Biochemist: The target is the type IV secretion system putative lipoprotein virB7 from Christiangramia.

Target sequence: MKKIFFLLISIAVLTSCSDDDDSITDDGTKIIGKWFLIDIRIAGSQNNLSECNQNSYIQFNADNTSKSEFYDDSEGESEVECKLEDSNEGEWKYLGNNRYQIYVPNFGNQTGNVNFVNDTRFIFTSSEIPGGEVVFEK

Starting nanobody, numbered sequentially along the chain: EVQLVESGGGLVQPGGSLRLSCAASGYTRGIRLMGWYRQAPGKGREFVAAIKRNGNQIYADSVKGRFTISRDNSKNTVYLQMNSLRAEDTAVYYCAAFIGFFFFFAYWGQGTQVTVSS

Here is the predicted structure of the unmutated complex.
Amino acid sequence: MKKIFFLLISIAVLTSCSDDDDSITDDGTKIIGKWFLIDIRIAGSQNNLSECNQNSYIQFNADNTSKSEFYDDSEGESEVECKLEDSNEGEWKYLGNNRYQIYVPNFGNQTGNVNFVNDTRFIFTSSEIPGGEVVFEK
Amino acid sequence: EVQLVESGGGLVQPGGSLRLSCAASGYTRGIRLMGWYRQAPGKGREFVAAIKRNGNQIYADSVKGRFTISRDNSKNTVYLQMNSLRAEDTAVYYCAAFIGFFFFFAYWGQGTQVTVSS
Repeated sequence: MKKIFFLLISIAVLTSCSDDDDSITDDGTKIIGKWFLIDIRIAGSQNNLSECNQNSYIQFNADNTSKSEFYDDSEGESEVECKLEDSNEGEWKYLGNNRYQIYVPNFGNQTGNVNFVNDTRFIFTSSEIPGGEVVFEK
Repeated sequence: EVQLVESGGGLVQPGGSLRLSCAASGYTRGIRLMGWYRQAPGKGREFVAAIKRNGNQIYADSVKGRFTISRDNSKNTVYLQMNSLRAEDTAVYYCAAFIGFFFFFAYWGQGTQVTVSS
């Protein structure tokens, strides 16, 4: 939202309206960037990730492609054995109203809500996983 | 593709016990989390318990202390031991397997009925 400018007048009125914490149109581009996995929450249970898991990320690119890597500790072994377990290239699409579709070739499509808590953190939810939240941070 | 087969449901009196089993087959390599949801008549599907590949357990508050989830890593099988059953535990219990790391891609079983009635 732009002020026309008060060179034309003493204005404000105008104006309308400041819809303005960021003046961002609803184009879905806020998700662009590299986001690290910091928690998975189920039914209020939190802190369900190891430090190793938190090296995992999804990167959303402006050309609607994505890349993700998942790191995990070996089961039953020391936390010092952190390994890359999965790497995926995929696509994303904004569906409006904070909903996004993520496509990964071997897993198909997942659609869910992305709640941007602030500029550096979002929470993903899906009706296919009731009570689940996935938390990401830049 | 993952297939999930539940067993162990049935009719039991209040205070009784049942043990549910869920065996996963097919492409099981990608499963990060397995667990149980339930759906009572007229209600949405709700979380019950889950277990990570490393054995860490997660429980809904409503079942904590009464239900125990466990797994047999060699057979890709999870178990739900349900003790001190109450009428409100009556539901269809669904096994779920969660694949992928950041957006749960889930497979669901067909469900097994648990009825707690005197």

Structural biologist: All the structures and binding effects we discuss are computed predictions, not measurements.

Biochemist: How does the F101Y, F102L variant compare with the starting binder in affinity?

Structural biologist: It is predicted to match it closely, so the start stays. In CDR3, Y101 still rests on target S68 and F70 and adds hydrogen bonds to S68 and N88. L102 keeps the old ring's target partners, I58, S68 and F136, suggesting that this site need not be aromatic.

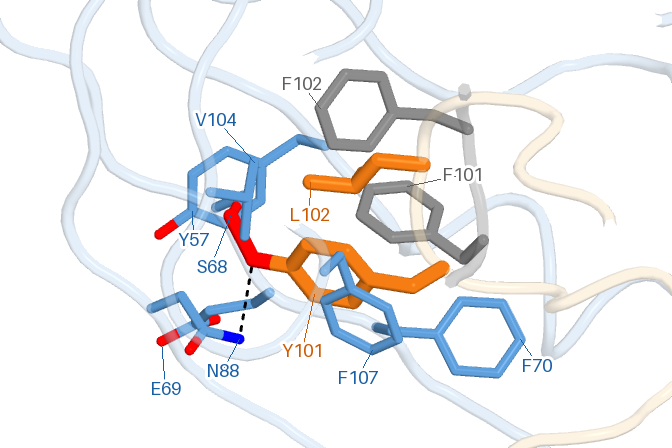
F101Y and F102L near target S68, F70 and N88, with old side chains gray, new ones orange and target residues blue. Throughout, dashed lines are the polar contacts of just the one model drawn; only those that persist from model to model count as bonds in the text.

Biochemist: Quick check on G100I, F101L, F103K and F104Y: gain, loss or wash?

Structural biologist: A predicted loss, so they are dropped. The pose shifts, and I100 reaches target I40 and F70, but binder position 104 loses its backbone hydrogen bond to target Q110, where the new lysine now lies. That loss may matter, though no mutation is isolated.

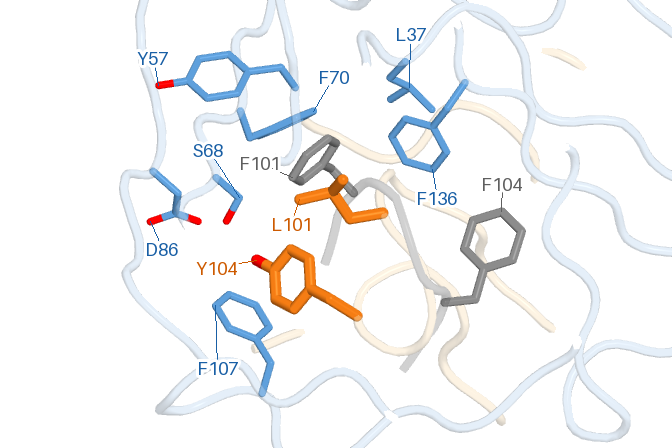
F101L and F104Y, with target S68, F70, F107 and F136.

Biochemist: Are N54S, F98R, G100A and F105L together affinity-enhancing, reducing or neutral?

Structural biologist: Affinity-reducing in the prediction, and not kept. No reliable pose emerges, so I can't describe new contacts. Binder F98 originally lies against target I129, and a charged arginine may suit that greasy neighbour poorly.

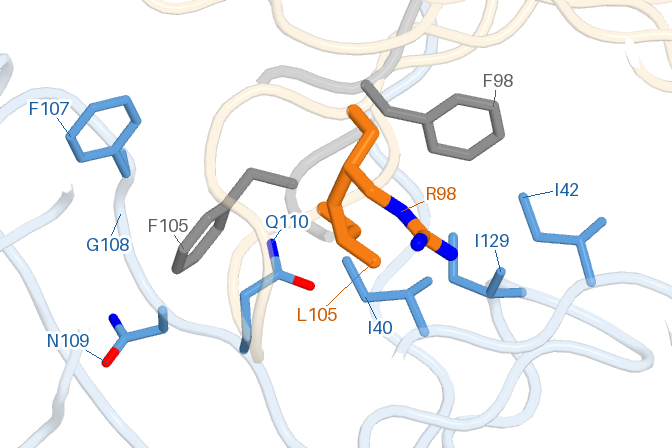
F98R and F105L in an uncertain pose, with target F107, Q110 and I129.

Biochemist: After F102W alone, does binding go down?

Structural biologist: No, predicted binding stays level, and F102 remains. Tryptophan keeps target I58 and S68 while exchanging F136 for V104. This largely hydrophobic patch seems to accept a bigger ring without rewarding it.

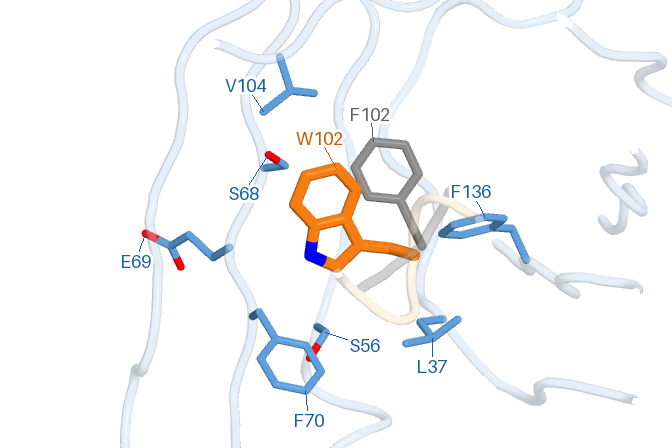
F102W beside target S68, V104 and F136.

Biochemist: R29S, N54D, G100L and F101G would impair recognition. True?

Structural biologist: Not true; modelled recognition stays steady, and we stay with the start. The CDR1 and CDR2 sites hardly touch the target anyway. In a shifted pose, G101 gives up most of its contact with target F70, while L100 settles against target I40, L49 and F70. One hydrophobic side chain may be covering for the other.

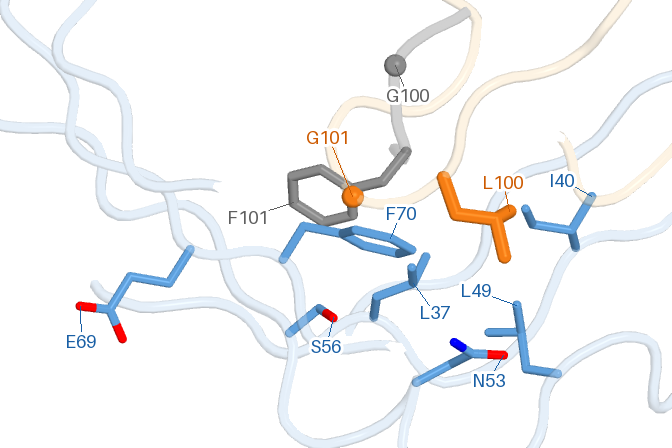
G100L and F101G near target I40, L49 and F70.

Biochemist: How do L33F, I58L, F101L and F102I compare with the best design so far?

Structural biologist: About equal in predicted affinity, so none is kept. In CDR1, F33 gains packing on target I40 and I42, and in CDR2, position 58 moves from target N48 to S45. L101 and I102 still cover target F70 and I58 respectively, so aliphatic chains appear able to replace those rings.

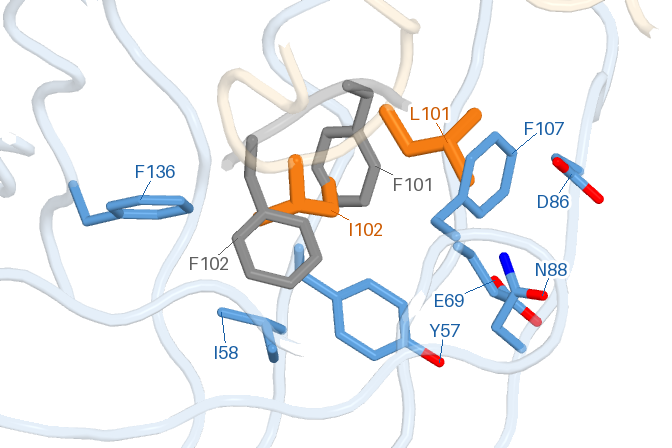
F101L and F102I among target Y57, I58, D86, F107 and F136.

Biochemist: R53T with F103W: gain, loss or wash?

Structural biologist: A computed wash, and neither is adopted. Binder position 53 gives up only a glancing touch on target E75. W103 reaches target I40, where the phenylalanine has no steady partner, but the added contact brings no evident benefit.

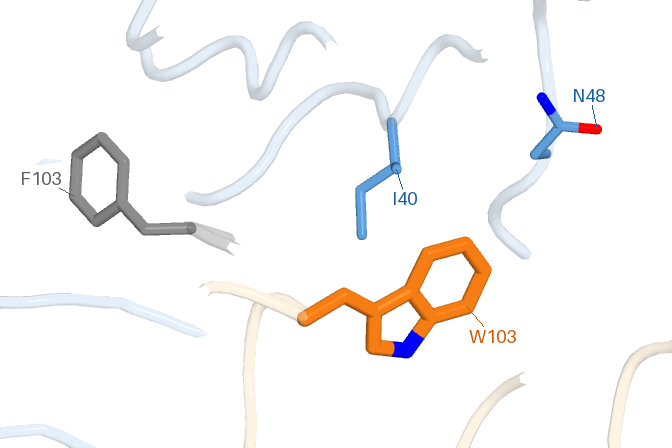
F103W near target I40 and N48, with the old binder overlaid on the new pose.

Biochemist: How would you categorise I99V with F105L?

Structural biologist: Affinity-neutral by prediction, so the start stands. Both smaller side chains still meet target F107, although L105 lets go of target G108, N109 and Q110. Those extra contacts look dispensable here.

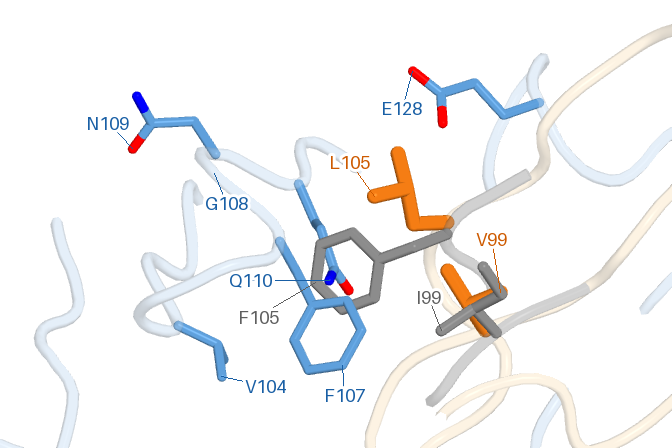
I99V and F105L beside target F107, G108, N109 and Q110.

Biochemist: Does binding drop after F103L and F105I?

Structural biologist: No, it is predicted to hold level, and the pair is left behind. L103 picks up target I40, while I105 keeps only target F107. A gain and a loss could be cancelling, or both could be unimportant.

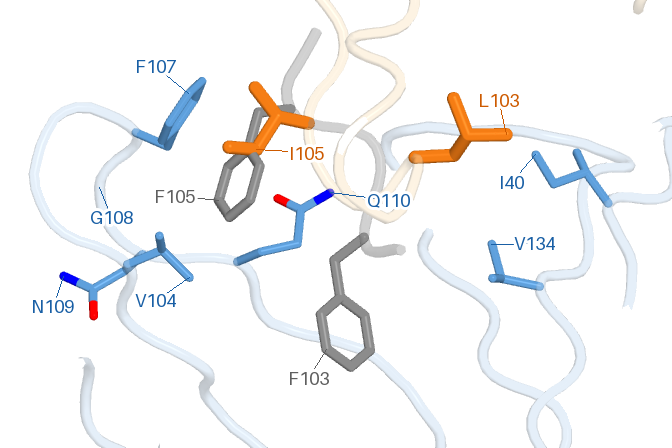
F103L and F105I with target I40, F107 and Q110.

Biochemist: F104L with F105Y would impair recognition. True?

Structural biologist: Not true; expected recognition is steady, and nothing carries forward. L104 retains the hydrogen bond to target Q110, which uses the binder's backbone and needs no ring, and adds packing on target F124. Y105 stays on target F107 and Q110.

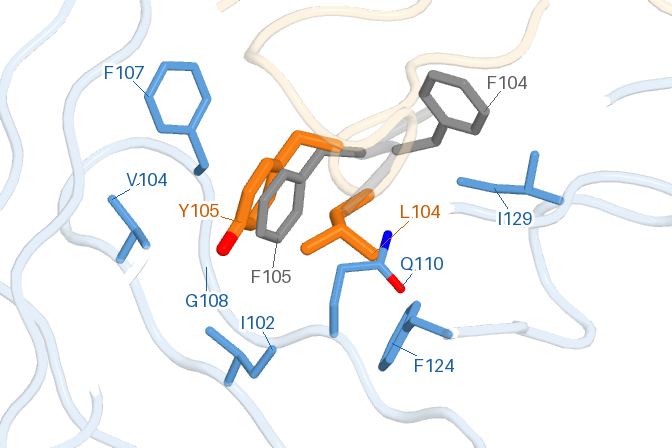
F104L and F105Y near target F107, Q110 and F124.

Biochemist: How does R32Y with F101G compare with the best design so far?

Structural biologist: It is predicted to outperform it, and both mutations carry forward. In CDR1, R32 touches target F70 and forms a salt bridge with D86; Y32 instead spreads across target I40, L49, N53 and F70, a mostly hydrophobic surface suited to a ring. G101 only brushes the target, and binder Y27 gains a hydrogen bond to target D86. Removing the ring at 101 may make room for the tyrosine, but this step can't divide the credit.

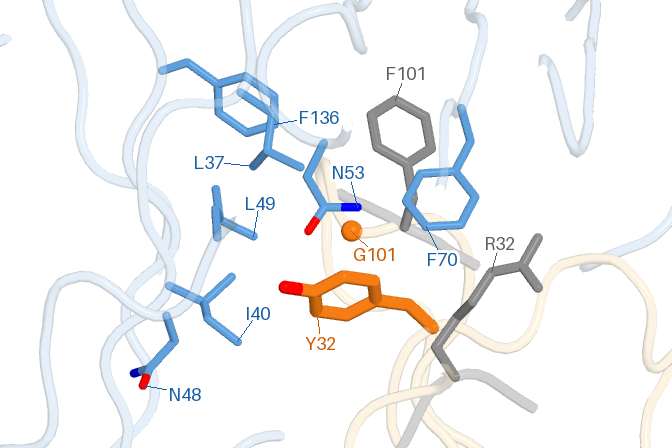
R32Y and F101G with target I40, L49, N53 and F70.

Biochemist: On that design, Y27D, Y32K, F103W and F104S: gain, loss or wash?

Structural biologist: A large predicted loss, so all are discarded. The pose shifts, and D27 loses the tyrosine's hold on target D86, N106 and F107. K32 trades its packing for a salt bridge to target E85, and S104 largely abandons target I40, I129 and V134. W103 keeps target I58 and I102. Replacing three rings with polar groups probably leaves too much hydrophobic surface uncovered.

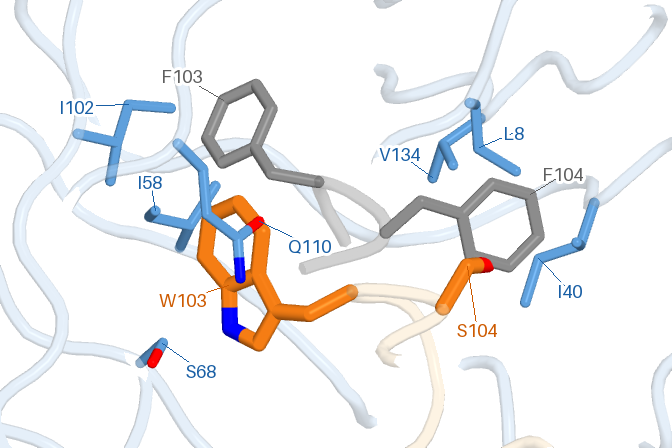
F103W and F104S near target I40, I58, I102 and V134.

Biochemist: Which category fits G30N with L33F?

Structural biologist: Affinity-neutral as modelled, so neither is retained. N30 hydrogen-bonds to target D86, and F33 lies against target I40, I42 and N48. Both old CDR1 residues merely graze the target, so the contacts don't explain the lack of gain.

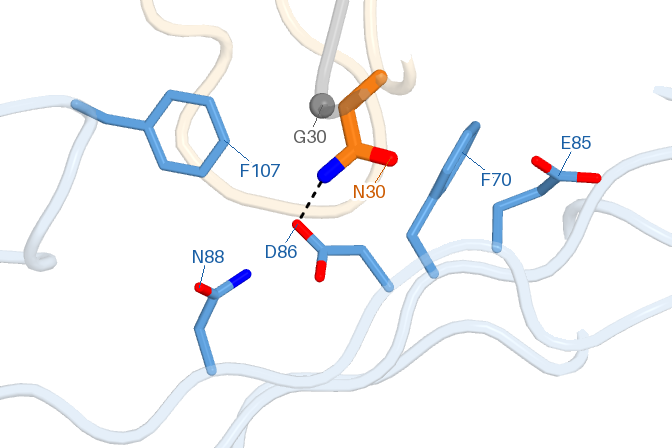
G30N beside target D86 and F107.

Biochemist: After I99E and F103V, does binding go down?

Structural biologist: Yes, predicted binding falls, and the pair is rejected. E99 nearly loses target F107, and V103 no longer reaches target I58 and I102. Binder Y27 also loses its bond to target D86. A carboxylate is a poor partner for an aromatic face and valine may be too short, so either could be responsible.

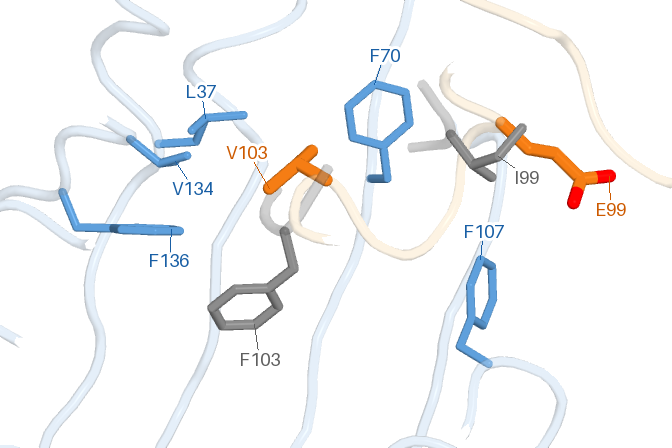
I99E and F103V near target F107, V134 and F136, with the old binder overlaid on the new pose.

Biochemist: F103L alone would impair recognition. True?

Structural biologist: Not true; recognition is predicted to improve, making this the best design so far. The pose shifts, and the side chain moves from target I58 and I102 to I40. Binder F104 now occupies the vacated patch, and Y32 gains a hydrogen bond to target D72 while leaving I40 and L49. The benefit may come from letting the loop repack. The same mutation is neutral alongside F105I in the starting design, so context seems to matter.

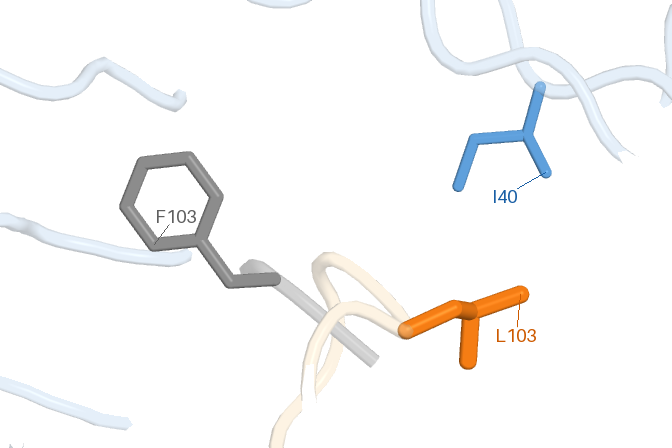
F103L beside target I40, with the old binder overlaid on the new pose.

Biochemist: How do G100L, G101K, F102I and F104L compare with that design?

Structural biologist: They outperform it in predicted affinity, and all four are kept. The glycines only skim the target; in the shifted pose, L100 rests on target F70, while K101 lies along target F70 and F107 and forms a salt bridge with D86. Lysine plausibly suits this spot because its hydrocarbon stem can cover rings while its tip reaches the acid. I102 holds target I58 and F136, and L104 moves to target I40 and I129, keeping its backbone bond to Q110. The gain belongs to the set.

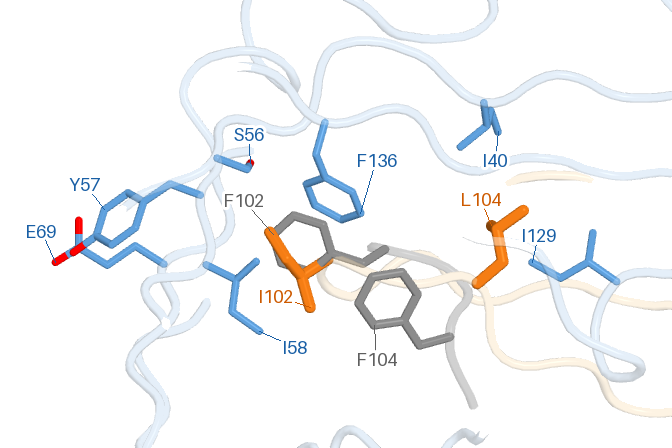
F102I and F104L among target I40, I58, I129 and F136.

Biochemist: Quick check on F105P: gain, loss or wash?

Structural biologist: A modelled loss, so F105 stays. Proline keeps target F107 but loses V104, and neighbouring binder L104 loses its backbone bond to target Q110. Leucine, isoleucine and tyrosine all appear at 105 in earlier neutral steps, so I suspect proline's backbone constraint more than the missing aromatic ring.

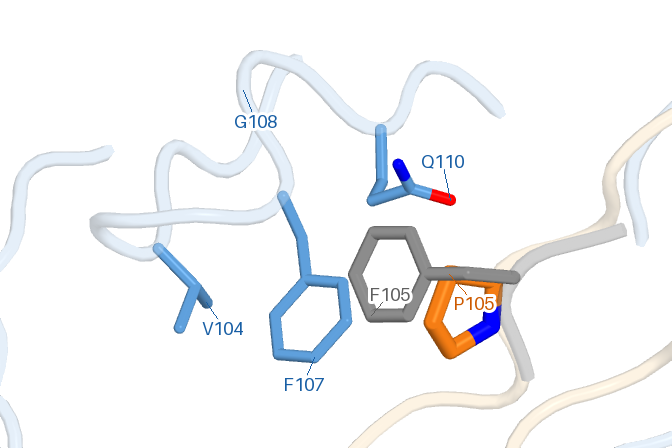
F105P with target V104, F107 and Q110.

Biochemist: And how would you categorise K52S with A106N?

Structural biologist: Affinity-reducing by prediction, and not adopted. In CDR2, K52 lies against target N48 and hydrogen-bonds to it, whereas the short serine has no steady contact. Binder position 106 only grazes the target either way. Losing the lysine is the likelier cause, though it isn't isolated.

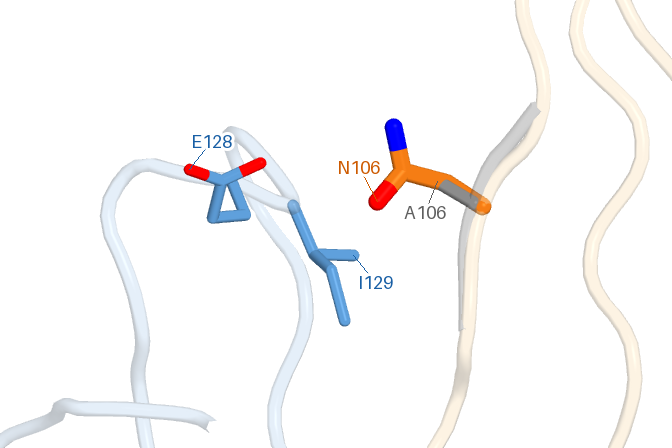
A106N near target E128 and I129.

Biochemist: Which design comes out best overall?

Structural biologist: The one carrying R32Y, G100L, F101K, F102I, F103L and F104L relative to the start. It is predicted to bind far better than the starting nanobody, with a confidently modelled interface.

Its sequence: EVQLVESGGGLVQPGGSLRLSCAASGYTRGIYLMGWYRQAPGKGREFVAAIKRNGNQIYADSVKGRFTISRDNSKNTVYLQMNSLRAEDTAVYYCAAFILKILLFAYWGQGTQVTVSS

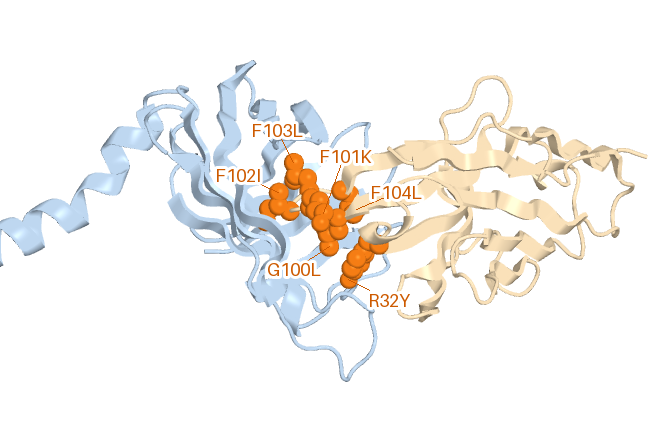
The whole final complex, with the target pale blue, the binder pale orange and side chains that differ from the start as orange spheres.

Biochemist: So what does this target want from a binder?

Structural biologist: The predictions favor a hydrophobic CDR3 with a mostly aliphatic middle. L100 covers target F70, I102 meets target I58 and F136, L103 meets target I102 and F124, and L104 meets target I40 and I129 while its backbone bonds to Q110. On either side, binder F98 covers target I129, and binder I99 and F105 share target F107.

They also favor side chains that combine packing with a polar tip: lysine at 101 for target D86, tyrosine at 32 for target I40, L49 and N53, and lysine at 52 for target N48. The binder's framework adds Y37 and W108 against target P130, and F47 against target I42 and A43.

They argue against proline at 105 and, less certainly because the mutations come in groups, against charges at 98 or 99, shortening 52, or replacing the packing residues at 27, 32 and 104 with charged or small polar ones. Extra contacts alone often leave predicted affinity unchanged, so judge each side chain by how the whole loop settles around it.